The target is a Bet v I/Major latex protein domain-containing protein from Pentapetalae.

Target sequence: MGVFTYESEVTSSVPPAKMFKAAILDSDNLIPKIRPQDIKSVEILQGQGGPGTIKKIHFGEGRKFKSMTHRVDAIDKENFTFSYTVIDGDVLTSGIESISHELKVVASPDGGCIYKNTKKYHTKAGVEISEEHVKGGKEESLALFKAIEAYVLAHPDAY

Starting binder sequence: VSEEASEEEFRRYIREVLEEIPDEDGRELAEELLKEYSFDGLSFAERRQKVMLILAIRDADAEV

Predicted starting complex, target first:
């Protein structure tokens, strides 16, 4: 068993509070609306959105797997942090046991934000996650972030 | 006996593993993977594992 950590960050002109609301607090509604080919719907299986909430993410037709299940681990609305873990789904049949995510939105000096993501892939023995494995996922995450950013910029009153 | 799968065998493997990919989409996916990644020197089982990891992470990361 192993743990493989990958970090990324993206800078945006969107202020941190707006980005946190759109990309994290409202993402269950926003992402299926703007990228249904990636995420078809989000189903709450347990909880009311706070720590311990269990969500089932149903993939859209542009994806290869059917679903994944998230557990919300922590939310800090004052410091714009959010963490969750992928605990189940057909995406985990590849030798990945779970994927933990830590998200943070910080203010940038020019009034926008820096969106930070730390991903930890927890794997079965003998399974390693290299940069080659994750490069496509980084591209997908960036594309989704840009779609959310574009939506927020086009709808200044939404968040 | 060759330990490496042919390009056509690799494409069929992708389609078989992911059942829901139409044949034309499976061909395009195989071409993309062969362009973006190296499978040189890998056994068939190692190629399968690499493809599955790449695809699983792509889908799991289709969120912010």
């Amino acid at each position: 068993m192993g743990v493989f950590t990958y970090e990324s960050e993206v800078t945006s002109s969107v202020p941190p509070a707006k980005m946190f609301k759109a990309a994290i607090l409202d993402s269950d509604n926003l992402i299926p609306k703007i990228r249904p080919q990636d995420i078809k719907s989000v189903e709450i299986l347990q909880g009311q959105g706070g720590p311990g909430t269990i969500k089932k993410i149903h993939f859209g037709e542009g994806r290869k797997f059917k679903s994944m299940t998230h557990r919300v681990d922590a939310i800090d609305k004052e410091n714009f942090t959010f963490s969750y873990t992928v605990i189940d789904g057909d995406v985990l049949t590849s030798g990945i046991e779970s994927i933990s995510h830590e998200l943070k939105v910080v203010a940038s000096p020019d009034g926008g934000c820096i969106y930070k993501n730390t991903k930890k892939y927890h794997t079965k023995a003998g399974v390693e996650i290299s940069e080659e494995h994750v490069k496509g996922g980084k591209e997908e995450s960036l594309a989704l972030f840009k779609a959310i950013e574009a939506y927020v910029l086009a709808h200044p009153d939404a968040y | 006996v060759s330990e490496e799968a042919s390009e056509e065998e690799f494409r069929r493997y992708i389609r078989e593993v992911l059942e829901e990919i139409p044949d034309e989409d499976g061909r395009e996916l195989a071409e993309e993977l062969l362009k973006e990644y190296s499978f040189d020197g890998l056994s068939f089982a190692e190629r399968r594992q690499k493809v599955m990891l790449i695809l699983a992470i792509r889908d799991a990361d289709a969120e912010v």

The structures and effects described here are computed, and no binding has been measured.

With V to Q at position 64, the binder's C-terminus, the predicted hold on the target tightens. V64 packs against target A23, Y115, L144, F145 and I148. Q64 instead lies against Y84 and L103, hydrogen bonds to Y115, and makes backbone hydrogen bonds to N117, K119 and S141. A polar residue probably makes better use of the polar groups in this site. The mutant becomes the template, the best design so far, on which the next replacement is made.

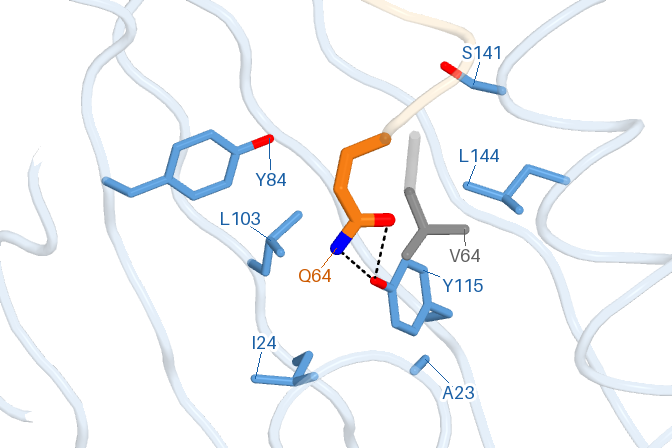
V to Q at position 64, with the old side chain gray, the new one orange, and target residues including Y84, Y115 and S141 blue. Only one of the repeated predictions is pictured each time, with dashes for its possible hydrogen bonds; the description keeps to bonds found in a majority of the models.

For P to K at position 22, in the loop after the binder's first helix, predicted binding is essentially unaffected. P22 has no steady target contact, whereas K22 hydrogen bonds to the backbone of target F59, G60 and K64. These exposed bonds may merely replace bonds to water. The template keeps P22.

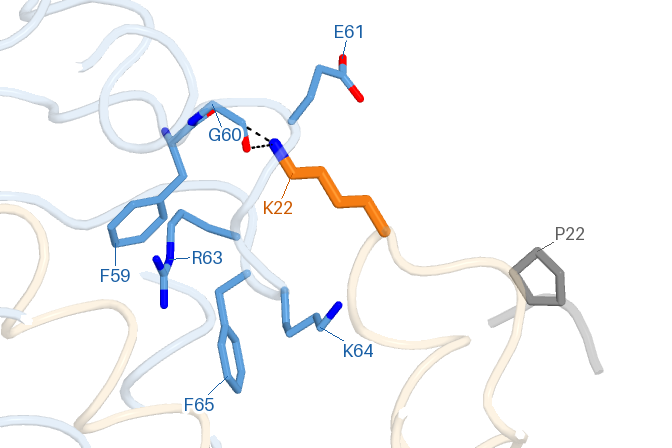
P to K at position 22 near target F59, G60 and K64, with the old binder laid onto the new pose.

Our model estimates that A to E at position 62, in the third helix, diminishes binding. A62 packs against target D38 and R63. E62 adds salt bridges to R35 and R63 but also comes close to D38 and E140, and repulsion from these acids may outweigh the gain. A62 is retained.

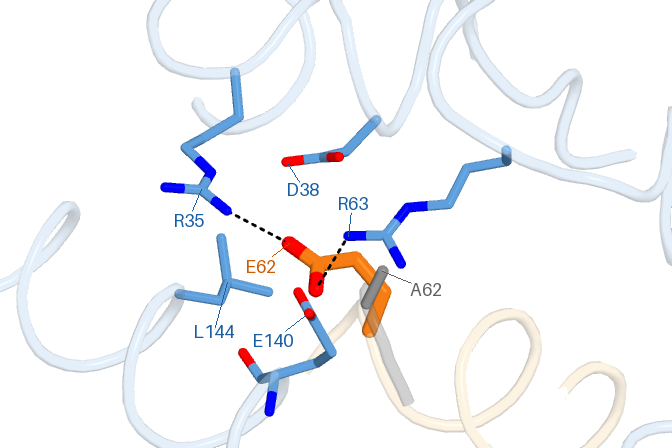
A to E at position 62 among target R35, D38, R63 and E140.

Against the template, M to L at position 52, also in the third helix, is predicted to leave binding about the same. M52 touches target F65 and S94, and L52 only S94, suggesting that the F65 contact contributes little. The replacement is not kept.

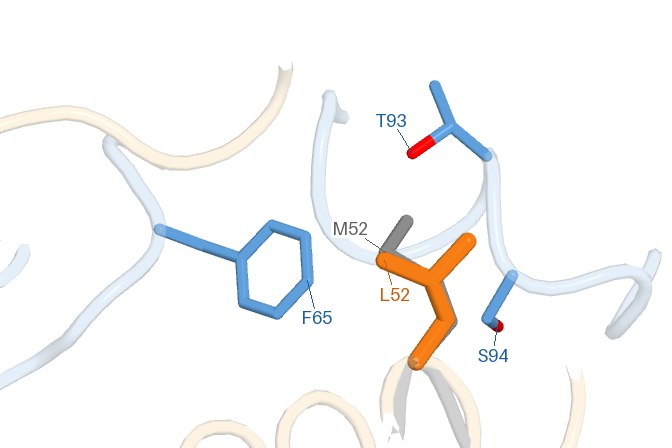
M to L at position 52 beside target F65, T93 and S94.

With M to K at position 52, the modelled hold tightens. K52 only grazes target F65 and S94, but farther away binder V17 and E20 gain contacts with target K64, the latter a salt bridge, and binder I21 meets target G62. Since leucine also gives up F65 without benefit, the gain may come from this repositioning of the first helix and its loop, although the contacts do not show how lysine causes it. This mutant becomes the template.

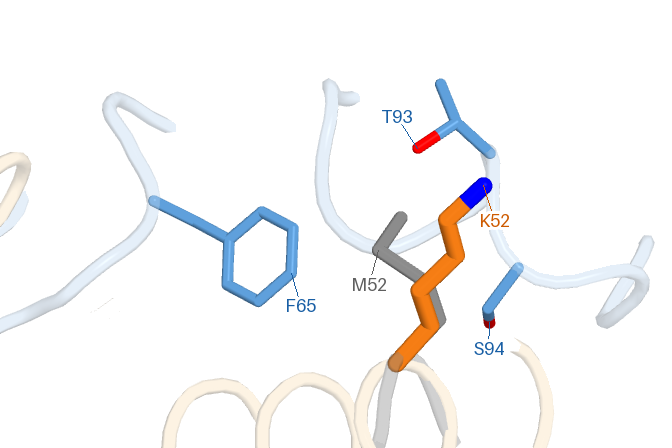
M to K at position 52 beside target F65, T93 and S94.

For R to N at position 58, in the third helix, predicted binding suffers. R58 packs against target G136 and E140, despite lying near the like charge of R63. N58 makes only a backbone hydrogen bond to R63. The long, positive side chain appears worth more beside acidic E140 than it costs in repulsion, and R58 stays.

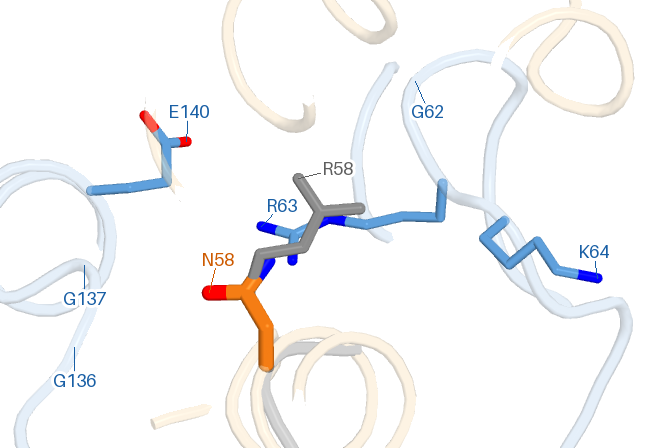
R to N at position 58 near target R63, G136 and E140.

Our model estimates that A to V at position 60, in the third helix, boosts binding. A60 scarcely reaches target F59, M68 and I99, whereas V60 packs against M68, V91 and I99. The added methyl groups probably fill a hydrophobic space that alanine leaves open. V60 joins K52 and Q64 in the template.

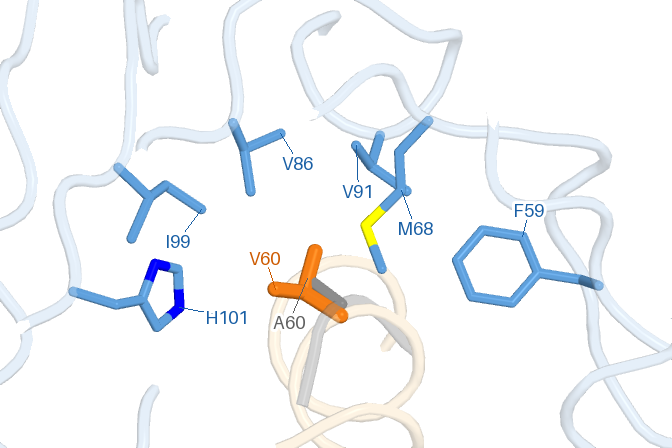
A to V at position 60 among target M68, V91 and I99.

Against the template, F to L at position 10, in the first helix, is predicted to give a far poorer binder. Neither residue has a steady target contact. However, binder V17 and E20 lose target K64, and binder I21 loses target G62, as V17 and L18 move onto target F65. The aromatic ring may support the binder's own core and thereby position this helix. F10 is retained.

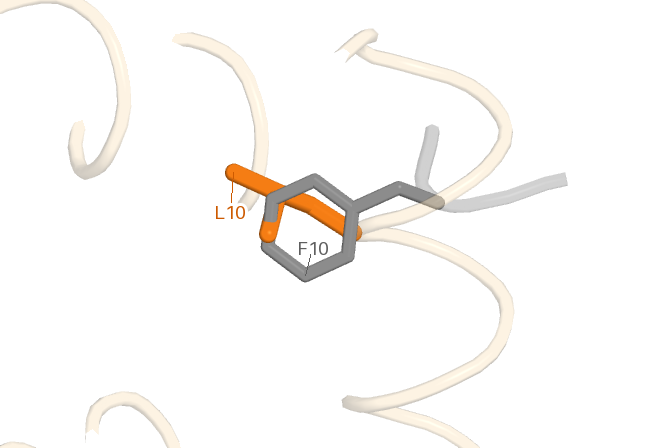
F to L at position 10, with no target residue close enough to draw.

With Q to D at position 49, in the third helix, the predicted hold is about unchanged. Q49 hydrogen bonds to the backbone of target S94, and D49 packs against S94 with a backbone hydrogen bond to it. Either polar residue seems adequate, and the template keeps Q49.

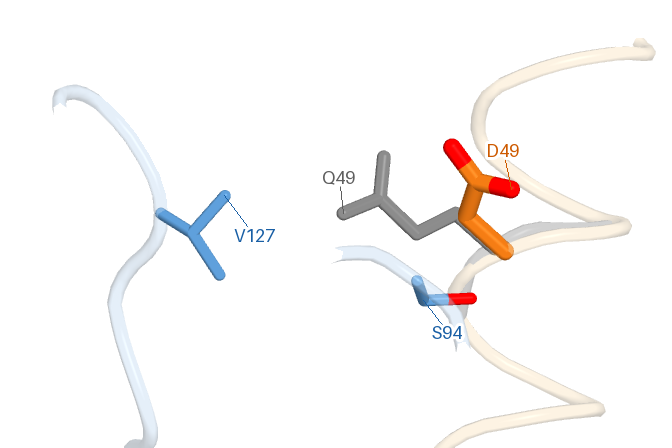
Q to D at position 49 near target S94 and V127.

For P to K at position 22, now on the updated template, computed binding is again essentially unaffected. Here P22 already rests against target E61. K22 keeps that contact and adds a hydrogen bond between the two backbones, but forms no salt bridge, so its charge appears to go unused. P22 stays.

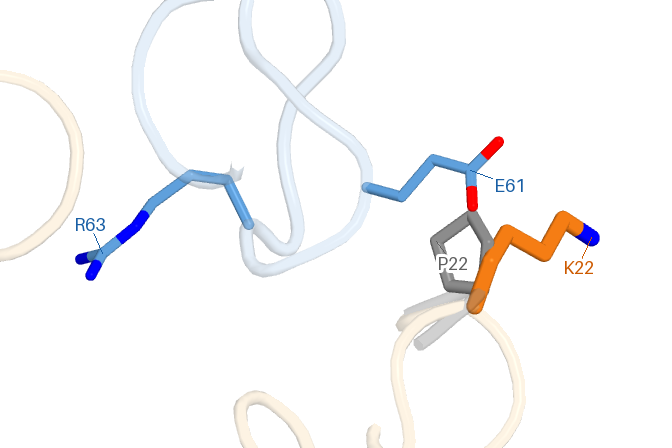
P to K at position 22 near target E61 and R63.

Our model estimates that G to D at position 26, in the second helix, greatly diminishes binding. G26 lightly brushes target G62, and the mutant cannot be placed on the target with confidence, so its contacts are unknown. A carboxylate might crowd this close approach or be repelled by nearby target D38 and E61. The replacement is dropped.

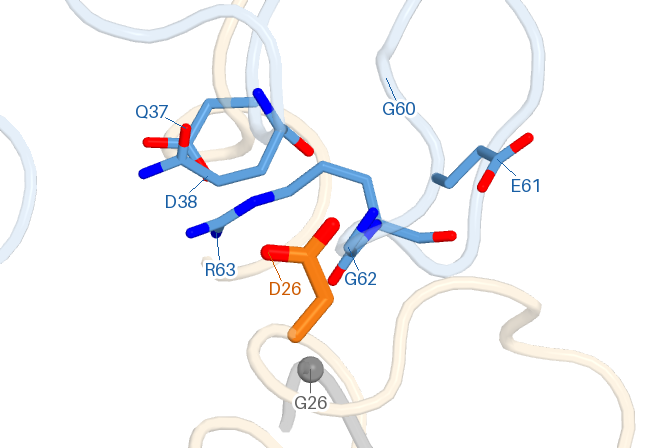
G to D at position 26 near target D38, E61 and G62, with the mutant laid onto the template's pose.

Against the template, E to R at position 31, in the second helix, is predicted to leave binding about the same. Neither side chain steadily touches the target, which probably explains why the charge reversal is tolerated. E31 is retained.

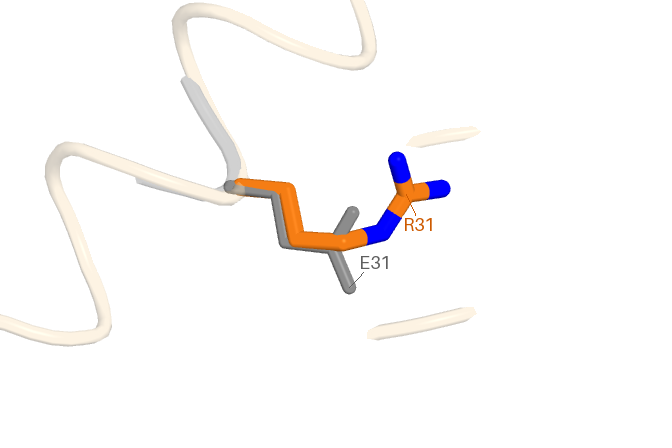
E to R at position 31, with no target residue close enough to draw.

With D to V at position 23, in the loop before the second helix, the predicted hold loosens sharply. D23 packs against target E61, and their backbones share a hydrogen bond. V23 has no steady contact, and binder V17, E20 and I21 also lose contacts with target K64 or G62. Aspartate often caps the start of a helix, which valine cannot do, so the loop may lose the shape that fits the target. D23 stays.

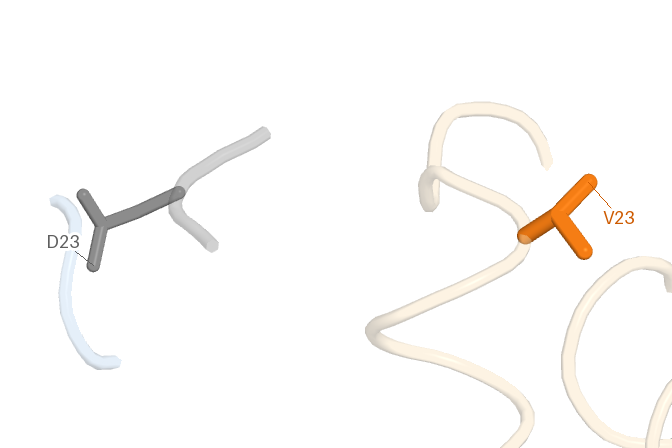
D to V at position 23, with the old binder laid onto the new pose and no target residue close enough to draw.

For S to N at position 38, in the loop after the second helix, predicted binding is essentially unaffected. Both residues are small and polar, and neither makes a steady target contact. The template is unchanged.

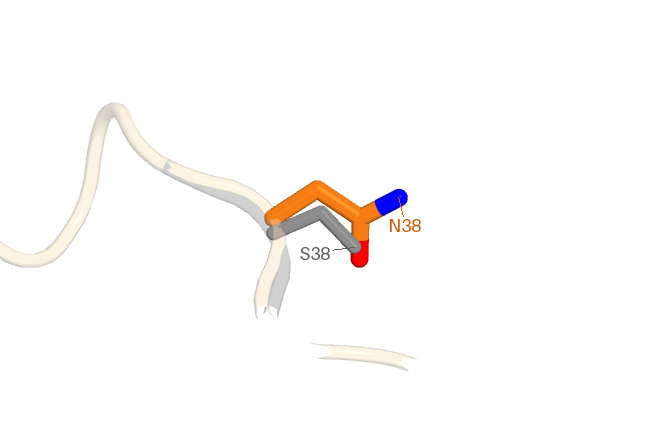
S to N at position 38, with no target residue close enough to draw.

Our model estimates that E to A at position 63, at the end of the third helix, leaves binding about the same. E63 packs against target I31, I39 and M68 but lies near acidic D28. A63 touches only I39, and binder Q64 loses its backbone bonds to target N117 and K119. Relief of repulsion may offset these losses. E63 is retained.

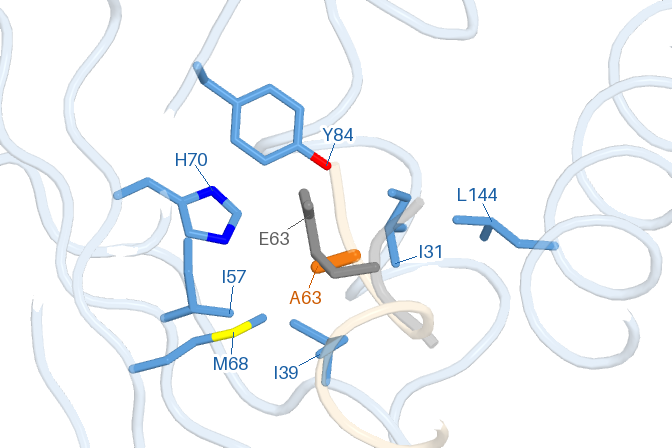
E to A at position 63 near target I31, I39 and M68.

Against the template, I to M at position 21, in the loop after the first helix, is predicted to give a much poorer binder. I21 packs against target G62, R63 and K64, whereas M21 shifts to K64 and F65. Binder V17 and E20 lose target K64, and binder P22 loses target E61. The branched, less flexible isoleucine probably keeps the two loops aligned, and it stays.

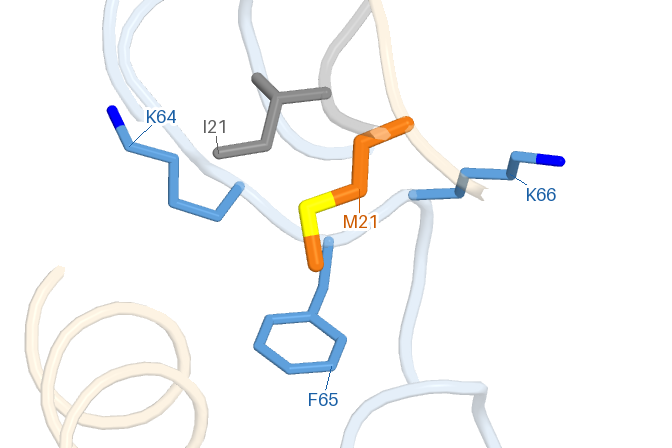
I to M at position 21 near target K64, F65 and K66, with the old binder laid onto the new pose.

With A to P at position 62, the modelled hold loosens greatly. A62 packs against target R63, but the mutant has no reliable placement from which to read contacts. Proline lacks a backbone amide hydrogen and may distort the helical turn that positions binder E63 and Q64. Together with the glutamate result, this suggests a need for a small, neutral, helix-forming residue. A62 is kept.

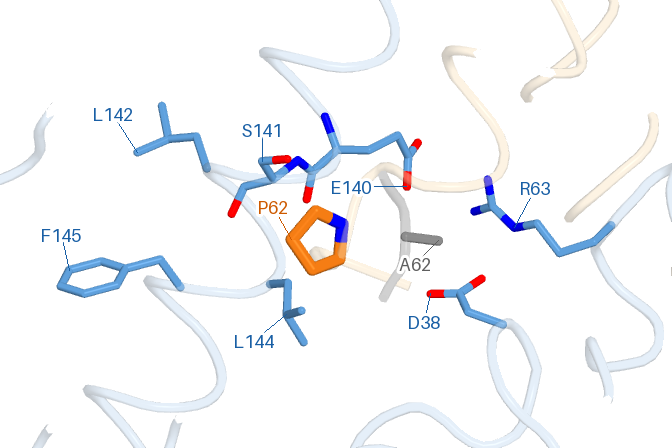
A to P at position 62 near target D38, R63 and E140, with the mutant laid onto the template's pose.

For G to S at position 26, predicted binding is essentially unaffected. S26 packs against target G62, which glycine only brushes. There is evidently room for a small neutral side chain, so the penalty for aspartate probably reflects its charge or greater size. The template keeps G26.

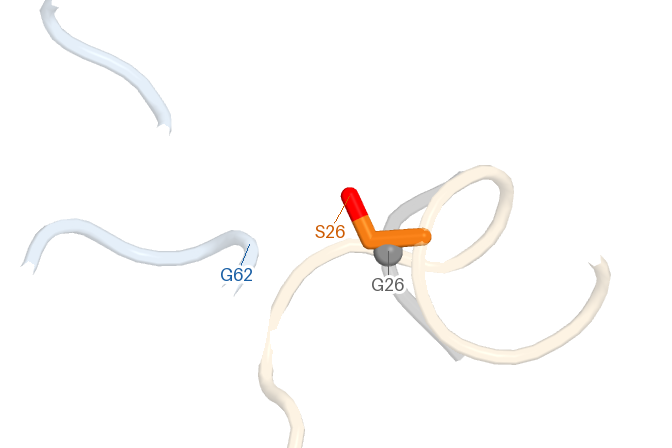
G to S at position 26 beside target G62.

Our model estimates that I to Q at position 57, in the third helix, greatly diminishes binding. I57 packs against target Y121, H133 and V134, and no dependable pose emerges for the mutant. Placing a polar amide against this largely nonpolar patch probably removes an important anchor. I57 is retained.

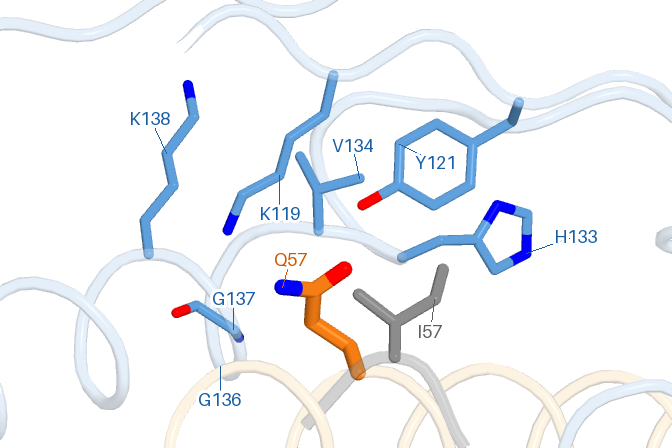
I to Q at position 57 near target Y121, H133 and V134, with the mutant laid onto the template's pose.

The best design overall carries M to K at position 52, A to V at position 60 and V to Q at position 64. It is predicted to bind far better than the starting binder, and its interface is modelled with confidence.

Final binder sequence: VSEEASEEEFRRYIREVLEEIPDEDGRELAEELLKEYSFDGLSFAERRQKVKLILAIRDVDAEQ

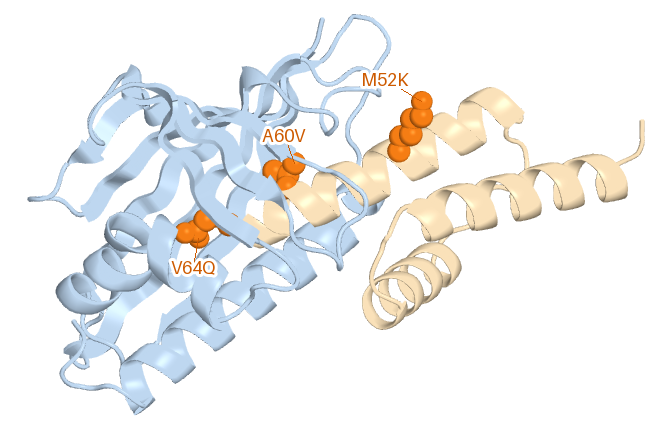
The final complex, with the target pale blue, the binder pale orange, and the side chains that differ from the start shown as orange spheres.

The predictions favor a binder whose third helix presents hydrophobic anchors and ends in a polar residue. Position 57 calls for a nonpolar side chain against target Y121, H133 and V134, position 60 for valine rather than alanine against M68, V91 and I99, and position 64 for glutamine, which hydrogen bonds to Y115. Long, basic residues are preferred at 52 and 58, and alanine at 62. Binder L53 packs against target I96, I129 and H133, while binder K50, D59 and D61 form salt bridges with target E132, R63 and K119, respectively, though these positions were not varied.

The predictions also favor preserving the fit of binder V17, E20, I21 and D23 against the target loop from E61 to K64. That appears to require isoleucine at 21, aspartate at 23, glycine or serine at 26, and the indirect support of F10. Positions 22, 31, 38, 49 and 63 tolerate the replacements tried without predicted gain. The changes to avoid are an acid at 26 or 62, proline at 62, a polar residue at 57, a short neutral one at 58, and replacements at 10, 21 or 23 that shift the binder along that target loop.